# A nanobody against the FAD assembly factor SdhE

This site on SdhE, an FAD assembly factor from Gammaproteobacteria, sets an exposed tryptophan and tyrosine beside arginines and a run of acidic residues. A binder has to cover the rings while accommodating charges of both signs.

Target sequence: MSERLKKGYLQWRCRRGTKELDVILIRFMDNHYEQMSDDELLDFDRLLDNQDTLLWDWFCGHLVPENKNDKHLVHKINPKLADKV

Starting nanobody: QVQLQESGGGLVQAGGSLRLSCAASGRIASIGRTGWYRQAPGKERELVATIKDRDNAYYADSVRGRFTIARDNAKNTVYLQMNSLNPEDTAVYYCNAAIRTYDSPRYHRYWGQGTQVTVSS

The predicted pose of the binder on its target:
């Protein structure tokens, strides 16, 4: 797939049915989608394959992703983690 | 190991219907997002329809209202009901799924081998 992932598709992926995750992910999409590269969007789509409990642990700082691309995205999604370093 | 196997493709007249199936087998602990992509000759592979757990689905604009994706978790199978087919729907249709095996905490993406759908005018 070489086409840019559509905003509507990724917004659909972001709706998890959990208030906390939905707020974080929808705000992230509203603020960042237009500036992200096609490769970053593909990485984000793959990040969203992970279970809600793992995403929550990453976004809260309880766990740090081992994958470099996941780590980069988690810091972009929650910049407060970068402030605490 | 995990295998996705598509079936249900074939030749159909314009206006007709087909139902594709994709069965997942192997050491499966959990199945996440699943879906169908298609690739016509000389074109890039494109998303057709995808479904999350709980029957929440997303459709490409070109198929919305004509195609329906459904999932049977008991059989580890995803279906694509394709109605009102036209020649532009001619393509190889591929199943894709995010699957976690018992040996890993992470989901990985798997692809089927594809099934040909040909719509004659």
């Amino acid at each position: 797939m070489s086409e840019r992932l559509k905003k509507g598709y990724l917004q659909w992926r972001c709706r998890r049915g959990t208030k906390e995750l939905d707020v974080i992910l929808i705000r992230f999409m509203d603020n960042h989608y237009e500036q992200m590269s096609d490769d970053e969007l593909l990485d984000f789509d793959r990040l969203l394959d992970n279970q809600d409990t793992l995403l929550w642990d990453w976004f809260c700082g309880h766990l740090v992703p081992e994958n470099k691309n996941d780590k980069h995205l988690v810091h972009k999604i929650n910049p407060k983690l970068a402030d605490k370093v | 190991q995990v295998q996705l196997q598509e079936s249900g493709g074939g030749l159909v007249q314009a206006g007709g219907s087909l139902r594709l199936s994709c069965a997942a087998s192997g050491r499966i602990a959990s199945i996440g997002r699943t879906g169908w992509y298609r690739q016509a000759p000389g074109k890039e592979r494109e998303l057709v329809a995808t479904i999350k757990d709980r029957d929440n689905a997303y459709y490409a604009d070109s198929v919305r209202g004509r195609f329906t994706i459904a999932r049977d978790n008991a059989k580890n199978t995803v279906y694509l009901q394709m109605n009102s087919l036209n020649p532009e729907d001619t393509a190889v249709y591929y199943c894709n799924a995010a699957i976690r095996t018992y040996d890993s905490p992470r989901y990985h993406r798997y692809w089927g081998q594809g099934t040909q759908v040909t719509v004659s005018s």

All structures and binding changes here are computed, with none measured. Numbering runs sequentially along each chain, with no antibody scheme. Edits are always to the binder, and each trial is made on, and compared with, the best design so far.

## The aromatic patch and its charged border

The first trial is R33L/K52S. The binder's Arg33, in CDR1, forms a salt bridge with target Asp49 and lies against the like-charged Arg13. Its Lys52, in CDR2, rests on target Trp12 and hydrogen bonds to the backbone of Trp12 and Arg15. With the starting design as the baseline, the pair lowers predicted affinity. No reliable pose emerges; lost polar contacts may be responsible, but the two edits cannot be separated.

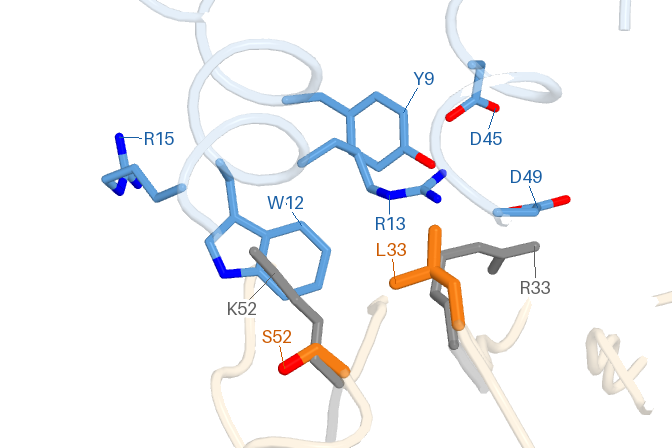
R33L/K52S overlaid on the earlier pose near target Trp12, Arg13 and Asp49, with old side chains gray, new ones orange and target residues blue. The close-ups each come from a single predicted structure, whose polar contacts are dashed; the description keeps to bonds found in a majority of the models.

R33S/K52Y replaces the same two residues, which reach target Asp49 and Trp12, with a small hydroxyl and an aromatic ring. Under this variant, interaction is predicted to be strongly disfavoured. Its placement is uncertain, and either edit could be at fault.

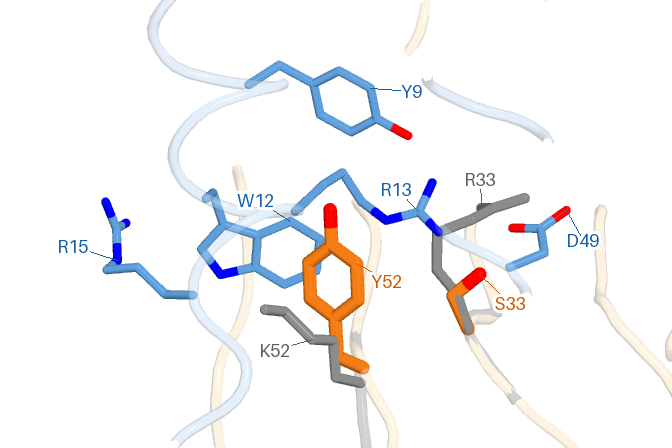
R33S/K52Y overlaid on the earlier pose near target Trp12, Arg13, Arg15 and Asp49.

Y58F removes the hydroxyl from a CDR2 tyrosine that covers target Gly8, Tyr9 and Trp12 and hydrogen bonds to the Tyr9 backbone. The modelled hold becomes much looser. No dependable pose remains, which suggests that the starting design leans on that hydrogen bond.

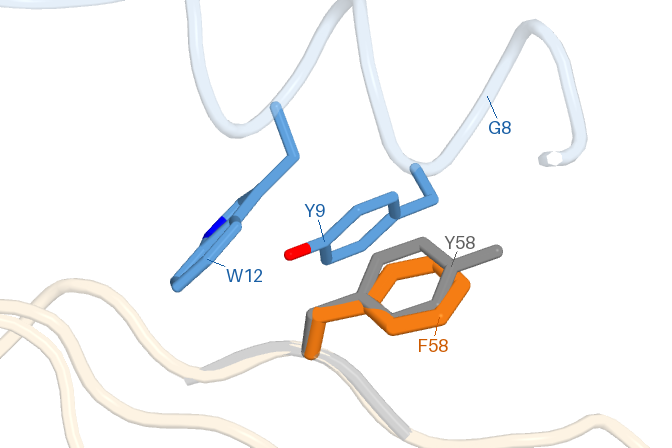
Y58F overlaid on the earlier pose beside target Gly8, Tyr9 and Trp12.

R33Q/K52F exchanges the binder's bridge to target Asp49 and its lysine on Trp12 for an amide and a phenyl ring. Predicted affinity falls far below baseline. The complex is again unresolved. Like both earlier pairs at these positions, this one removes Lys52's backbone hydrogen bonds, a possible but unisolated cause.

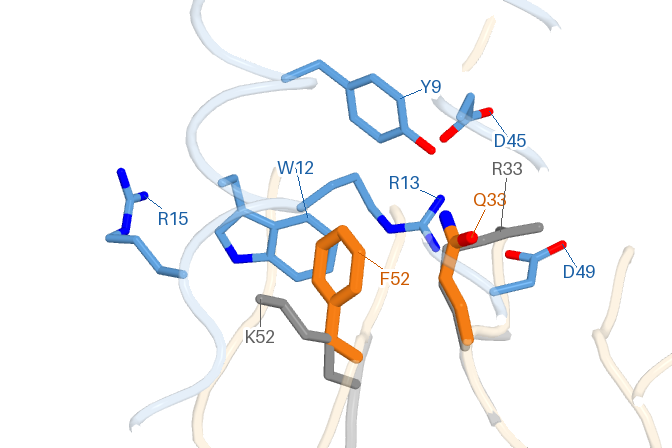
R33Q/K52F overlaid on the earlier pose near target Trp12, Arg13, Arg15 and Asp49.

Y58N/R109L alters both the binder's ring over target Tyr9 and Trp12 and its CDR3 Arg109, which forms salt bridges with target Asp45 and Asp49. Interaction is expected to be disfavoured. Without a trustworthy pose, lost ring packing and lost charge pairing are both plausible explanations.

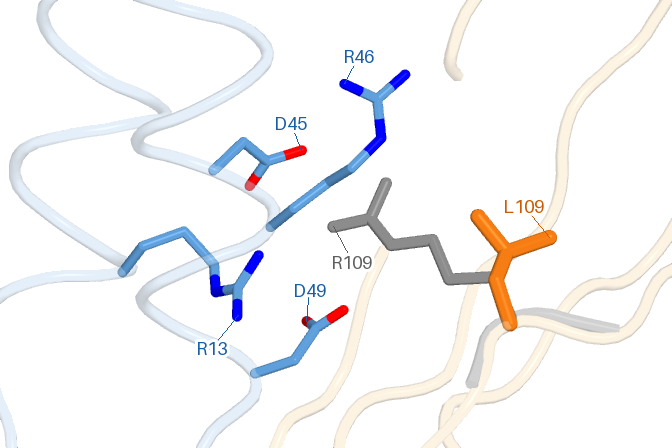
R109L overlaid on the earlier pose near target Arg13, Asp45, Arg46 and Asp49.

R33S/N56D shortens the binder's arginine beside target Arg13 and Asp49, and puts a charge on CDR2 Asn56, which touches and hydrogen bonds to target Trp12. The predicted hold is much tighter, and both edits carry forward. Ser33 only grazes Arg13, Asp56 keeps the Trp12 contacts, and the binder's framework Arg45 gains a backbone hydrogen bond with target Glu3. Relief of arginine repulsion may help, as may a carboxylate accepting the indole's hydrogen bond. Neither edit can take the credit alone, and Ser33 also appeared in a poorly scoring pair.

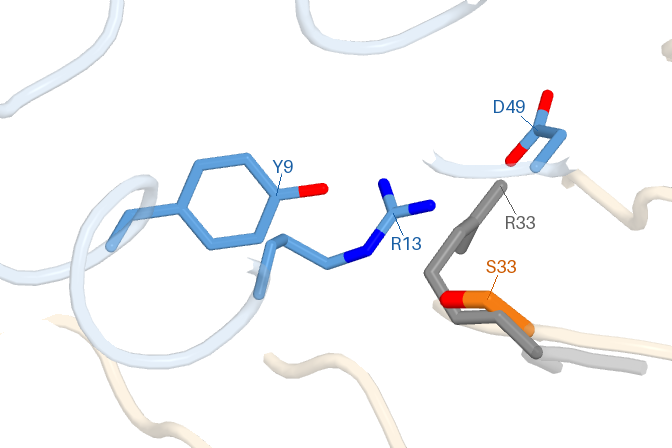
R33S with target Tyr9, Arg13 and Asp49.

## CDR3 at the acidic edge

R106E reverses the charge of a CDR3 residue that leans on target Trp58 and forms a salt bridge with Asp70. Against the best design so far, it raises predicted affinity and is kept. Glu106 still meets Trp58, and now lies against target Glu66 and hydrogen bonds to its backbone. The binder's Tyr107 gains hydrogen bonds with target Asn50 and Gln51 and contact with Asp49. Since Glu106 sits near two acids, better seating of the loop is a likelier explanation than charge.

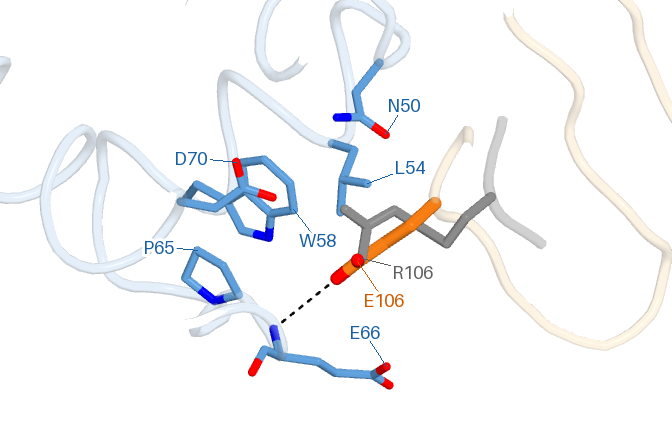
R106E with target Asn50, Trp58, Glu66 and Asp70.

## CDR2 and CDR1 around the tryptophan

Y58F is tried on this design, where the binder's Tyr58 covers target Gly8, Tyr9 and Trp12 without the earlier hydrogen bond. Interaction is predicted to be essentially unaffected, and the edit is not kept. Phe58 covers the same residues, so the hydroxyl appears dispensable here, unlike in the starting design.

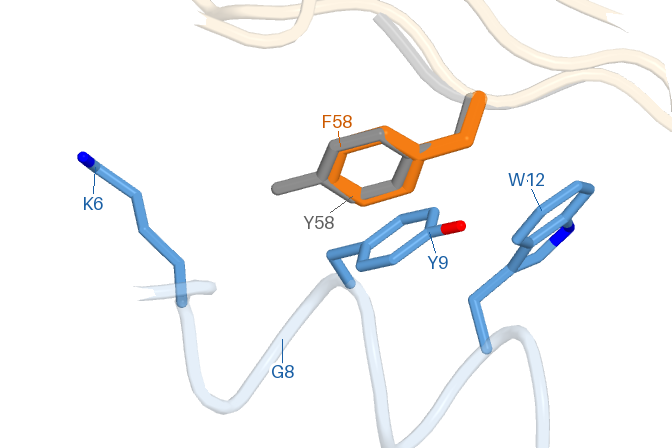
Y58F with target Lys6, Gly8, Tyr9 and Trp12.

Y58S replaces that same ring over target Gly8, Tyr9 and Trp12 with a short polar side chain. The computed hold is far looser. No convincing pose is found, probably because serine cannot cover the patch as tyrosine and phenylalanine do.

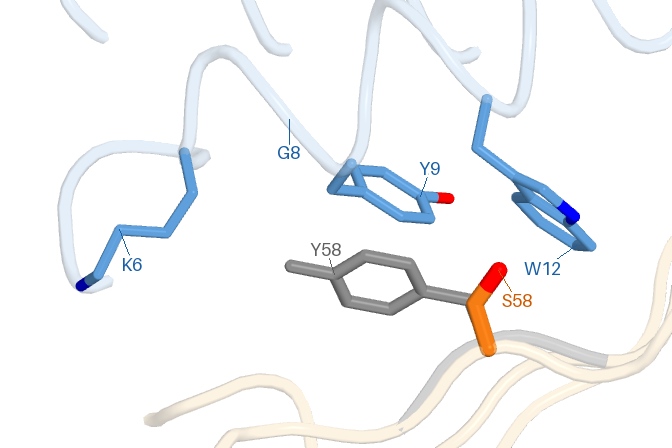
Y58S overlaid on the earlier pose beside target Gly8, Tyr9 and Trp12.

K52M removes the amine from the binder's lysine, which lies on target Trp12 and bonds to the backbone of Trp12 and Arg15. Predicted affinity stays near baseline, so Lys52 remains. Met52 loses the hydrogen bonds but contacts Trp12 and Arg13. In this background, a long flexible side chain seems to be enough.

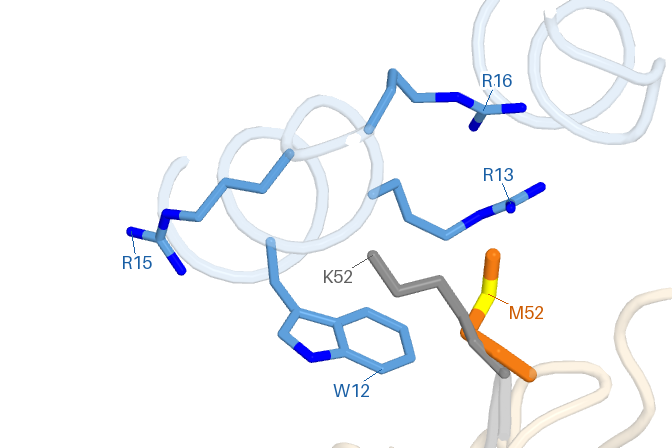
K52M with target Trp12, Arg13, Arg15 and Arg16.

T34M enlarges a CDR1 residue with no steady target contact. Interaction is expected to be about unchanged, and the edit is dropped. Met34 makes no lasting contact either, which probably explains the indifference.

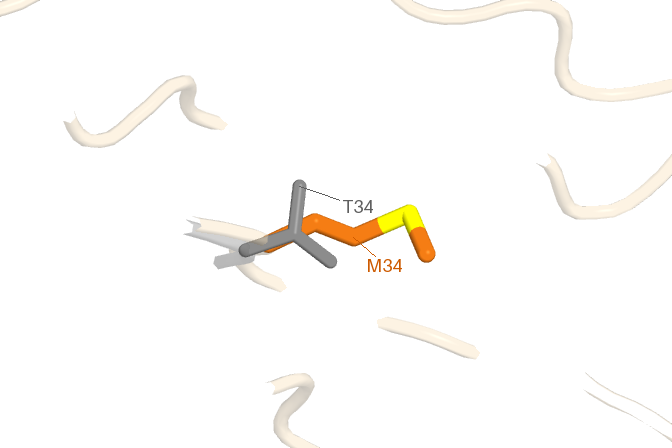
T34M, with no target residue close enough to be drawn.

## CDR3 and the supporting CDR positions

Y107D replaces a CDR3 tyrosine that lies against target Asp49 and Gln51, hydrogen bonds to Gln51 and makes a backbone hydrogen bond with Asn50. The predicted hold is looser. Asp107 touches Asp49 and Asn50 and keeps the backbone bond, but loses Gln51. The binder's Arg45 also loses its backbone bonds to target Met1 and Glu3. The shorter reach may be the cost, perhaps compounded by an acid next to Asp49.

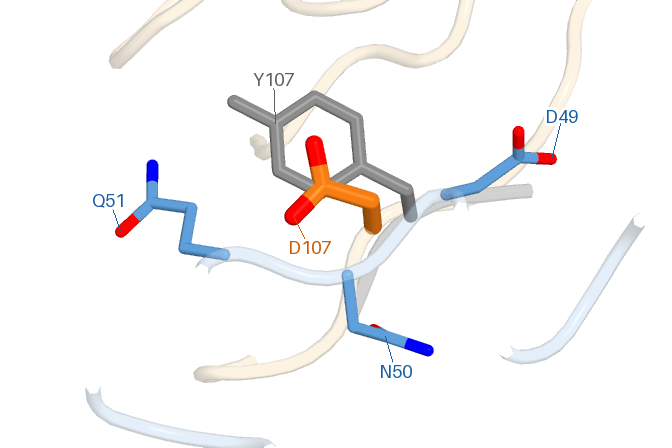
Y107D with target Asp49, Asn50 and Gln51.

S33I/E106R enlarges the binder's serine, which only brushes target Arg13 and Asp49, and restores arginine in place of the glutamate on target Trp58 and Glu66. Predicted affinity holds at about baseline, and neither edit is kept. Ile33 lies against Trp12 and Arg13, and Arg106 regains its salt bridge with Asp70, while the binder's Tyr107 loses both hydrogen bonds. New packing at position 33 may offset the reversal at 106, though Ile33 is not tested alone.

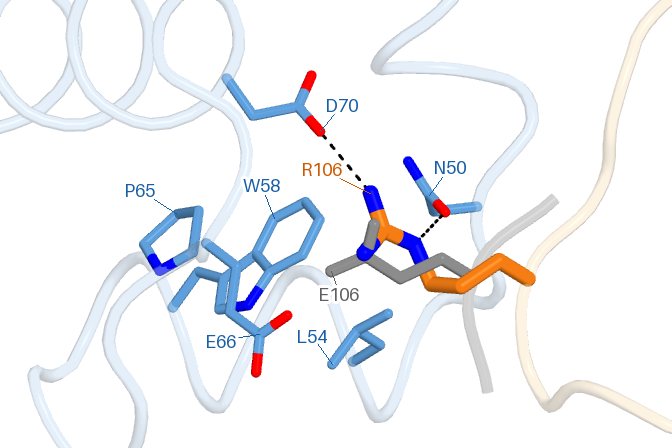
E106R with target Asn50, Trp58, Glu66 and Asp70.

R109V removes the binder's salt bridges with target Asp45 and Asp49, along with a close approach to the like-charged Arg13. Interaction is predicted to be strongly disfavoured. The variant has no reliable pose. Together with the pair containing Leu109, this suggests that the two acids need a long, positive partner.

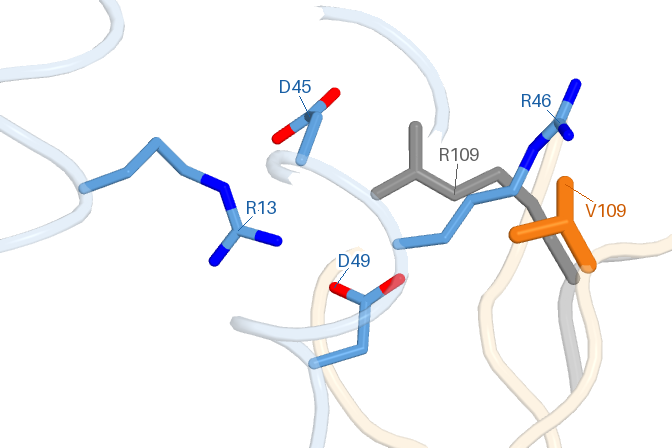
R109V overlaid on the earlier pose near target Arg13, Asp45, Arg46 and Asp49.

I51W puts a large ring at a CDR2 position that hardly reaches target Trp12. The modelled hold is neither tighter nor looser, and Ile51 stays. Trp51 also only skims Trp12, so the extra bulk apparently adds no useful contact.

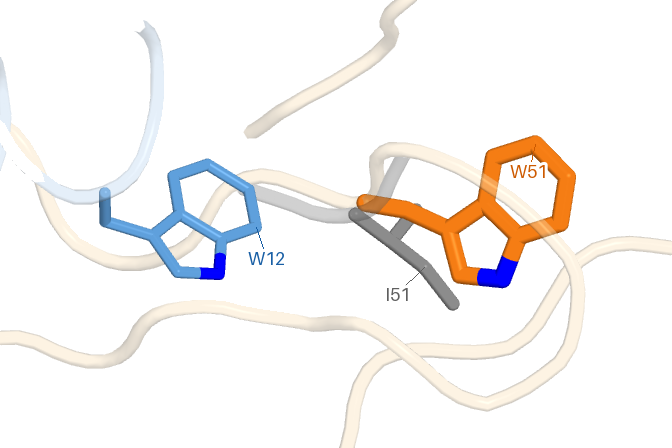
I51W with target Trp12.

I51R/Y107V changes that same marginal neighbour of target Trp12 and the binder's tyrosine against target Asp49 and Gln51. The pair lowers predicted affinity and is set aside. Arg51 remains peripheral, while Val107 keeps the backbone bond with Asn50 but loses Gln51. The resemblance to Asp107 points toward the missing tyrosine, although a cost from Arg51 cannot be excluded.

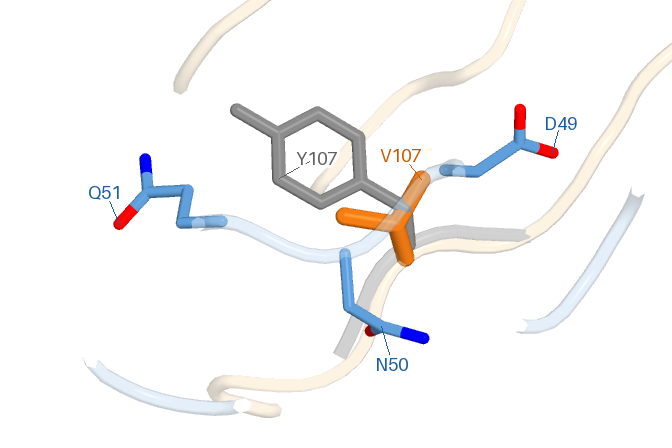
Y107V with target Asp49, Asn50 and Gln51.

## The whole interface

The best design overall carries R33S/N56D/R106E. It has a confidently modelled interface and is predicted to bind much more strongly than the starting nanobody.

Final sequence: QVQLQESGGGLVQAGGSLRLSCAASGRIASIGSTGWYRQAPGKERELVATIKDRDDAYYADSVRGRFTIARDNAKNTVYLQMNSLNPEDTAVYYCNAAIRTYDSPEYHRYWGQGTQVTVSS

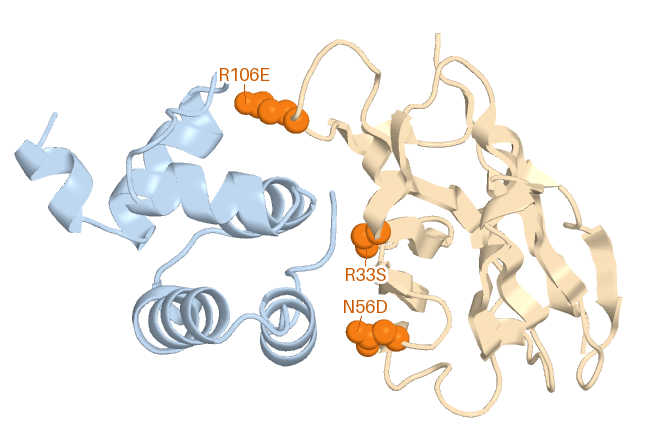
The final complex, with the target pale blue, the binder pale orange and side chains that differ from the start as orange spheres.

The predictions favour an aromatic ring at binder position 58 over target Gly8, Tyr9 and Trp12, with tyrosine the safer choice across backgrounds. Around Trp12, they favour a long flexible side chain at binder position 52, lysine or methionine, and Asp56 as a hydrogen bond partner, though its benefit is seen only together with Ser33. The binder's Leu47 and Thr50 add packing on this patch, and framework residues 44 to 46 meet the target's N terminus, but none of these is varied.

In CDR3, the predictions favour Arg109 against target Asp45 and Asp49, Tyr107 reaching target Gln51, and Glu106 beside target Trp58 and Glu66. Added bulk at binder positions 34 and 51 brings no predicted gain. The changes to avoid are shrinking the ring at 58, shortening the side chain at 107 and replacing Arg109 with a hydrophobic residue.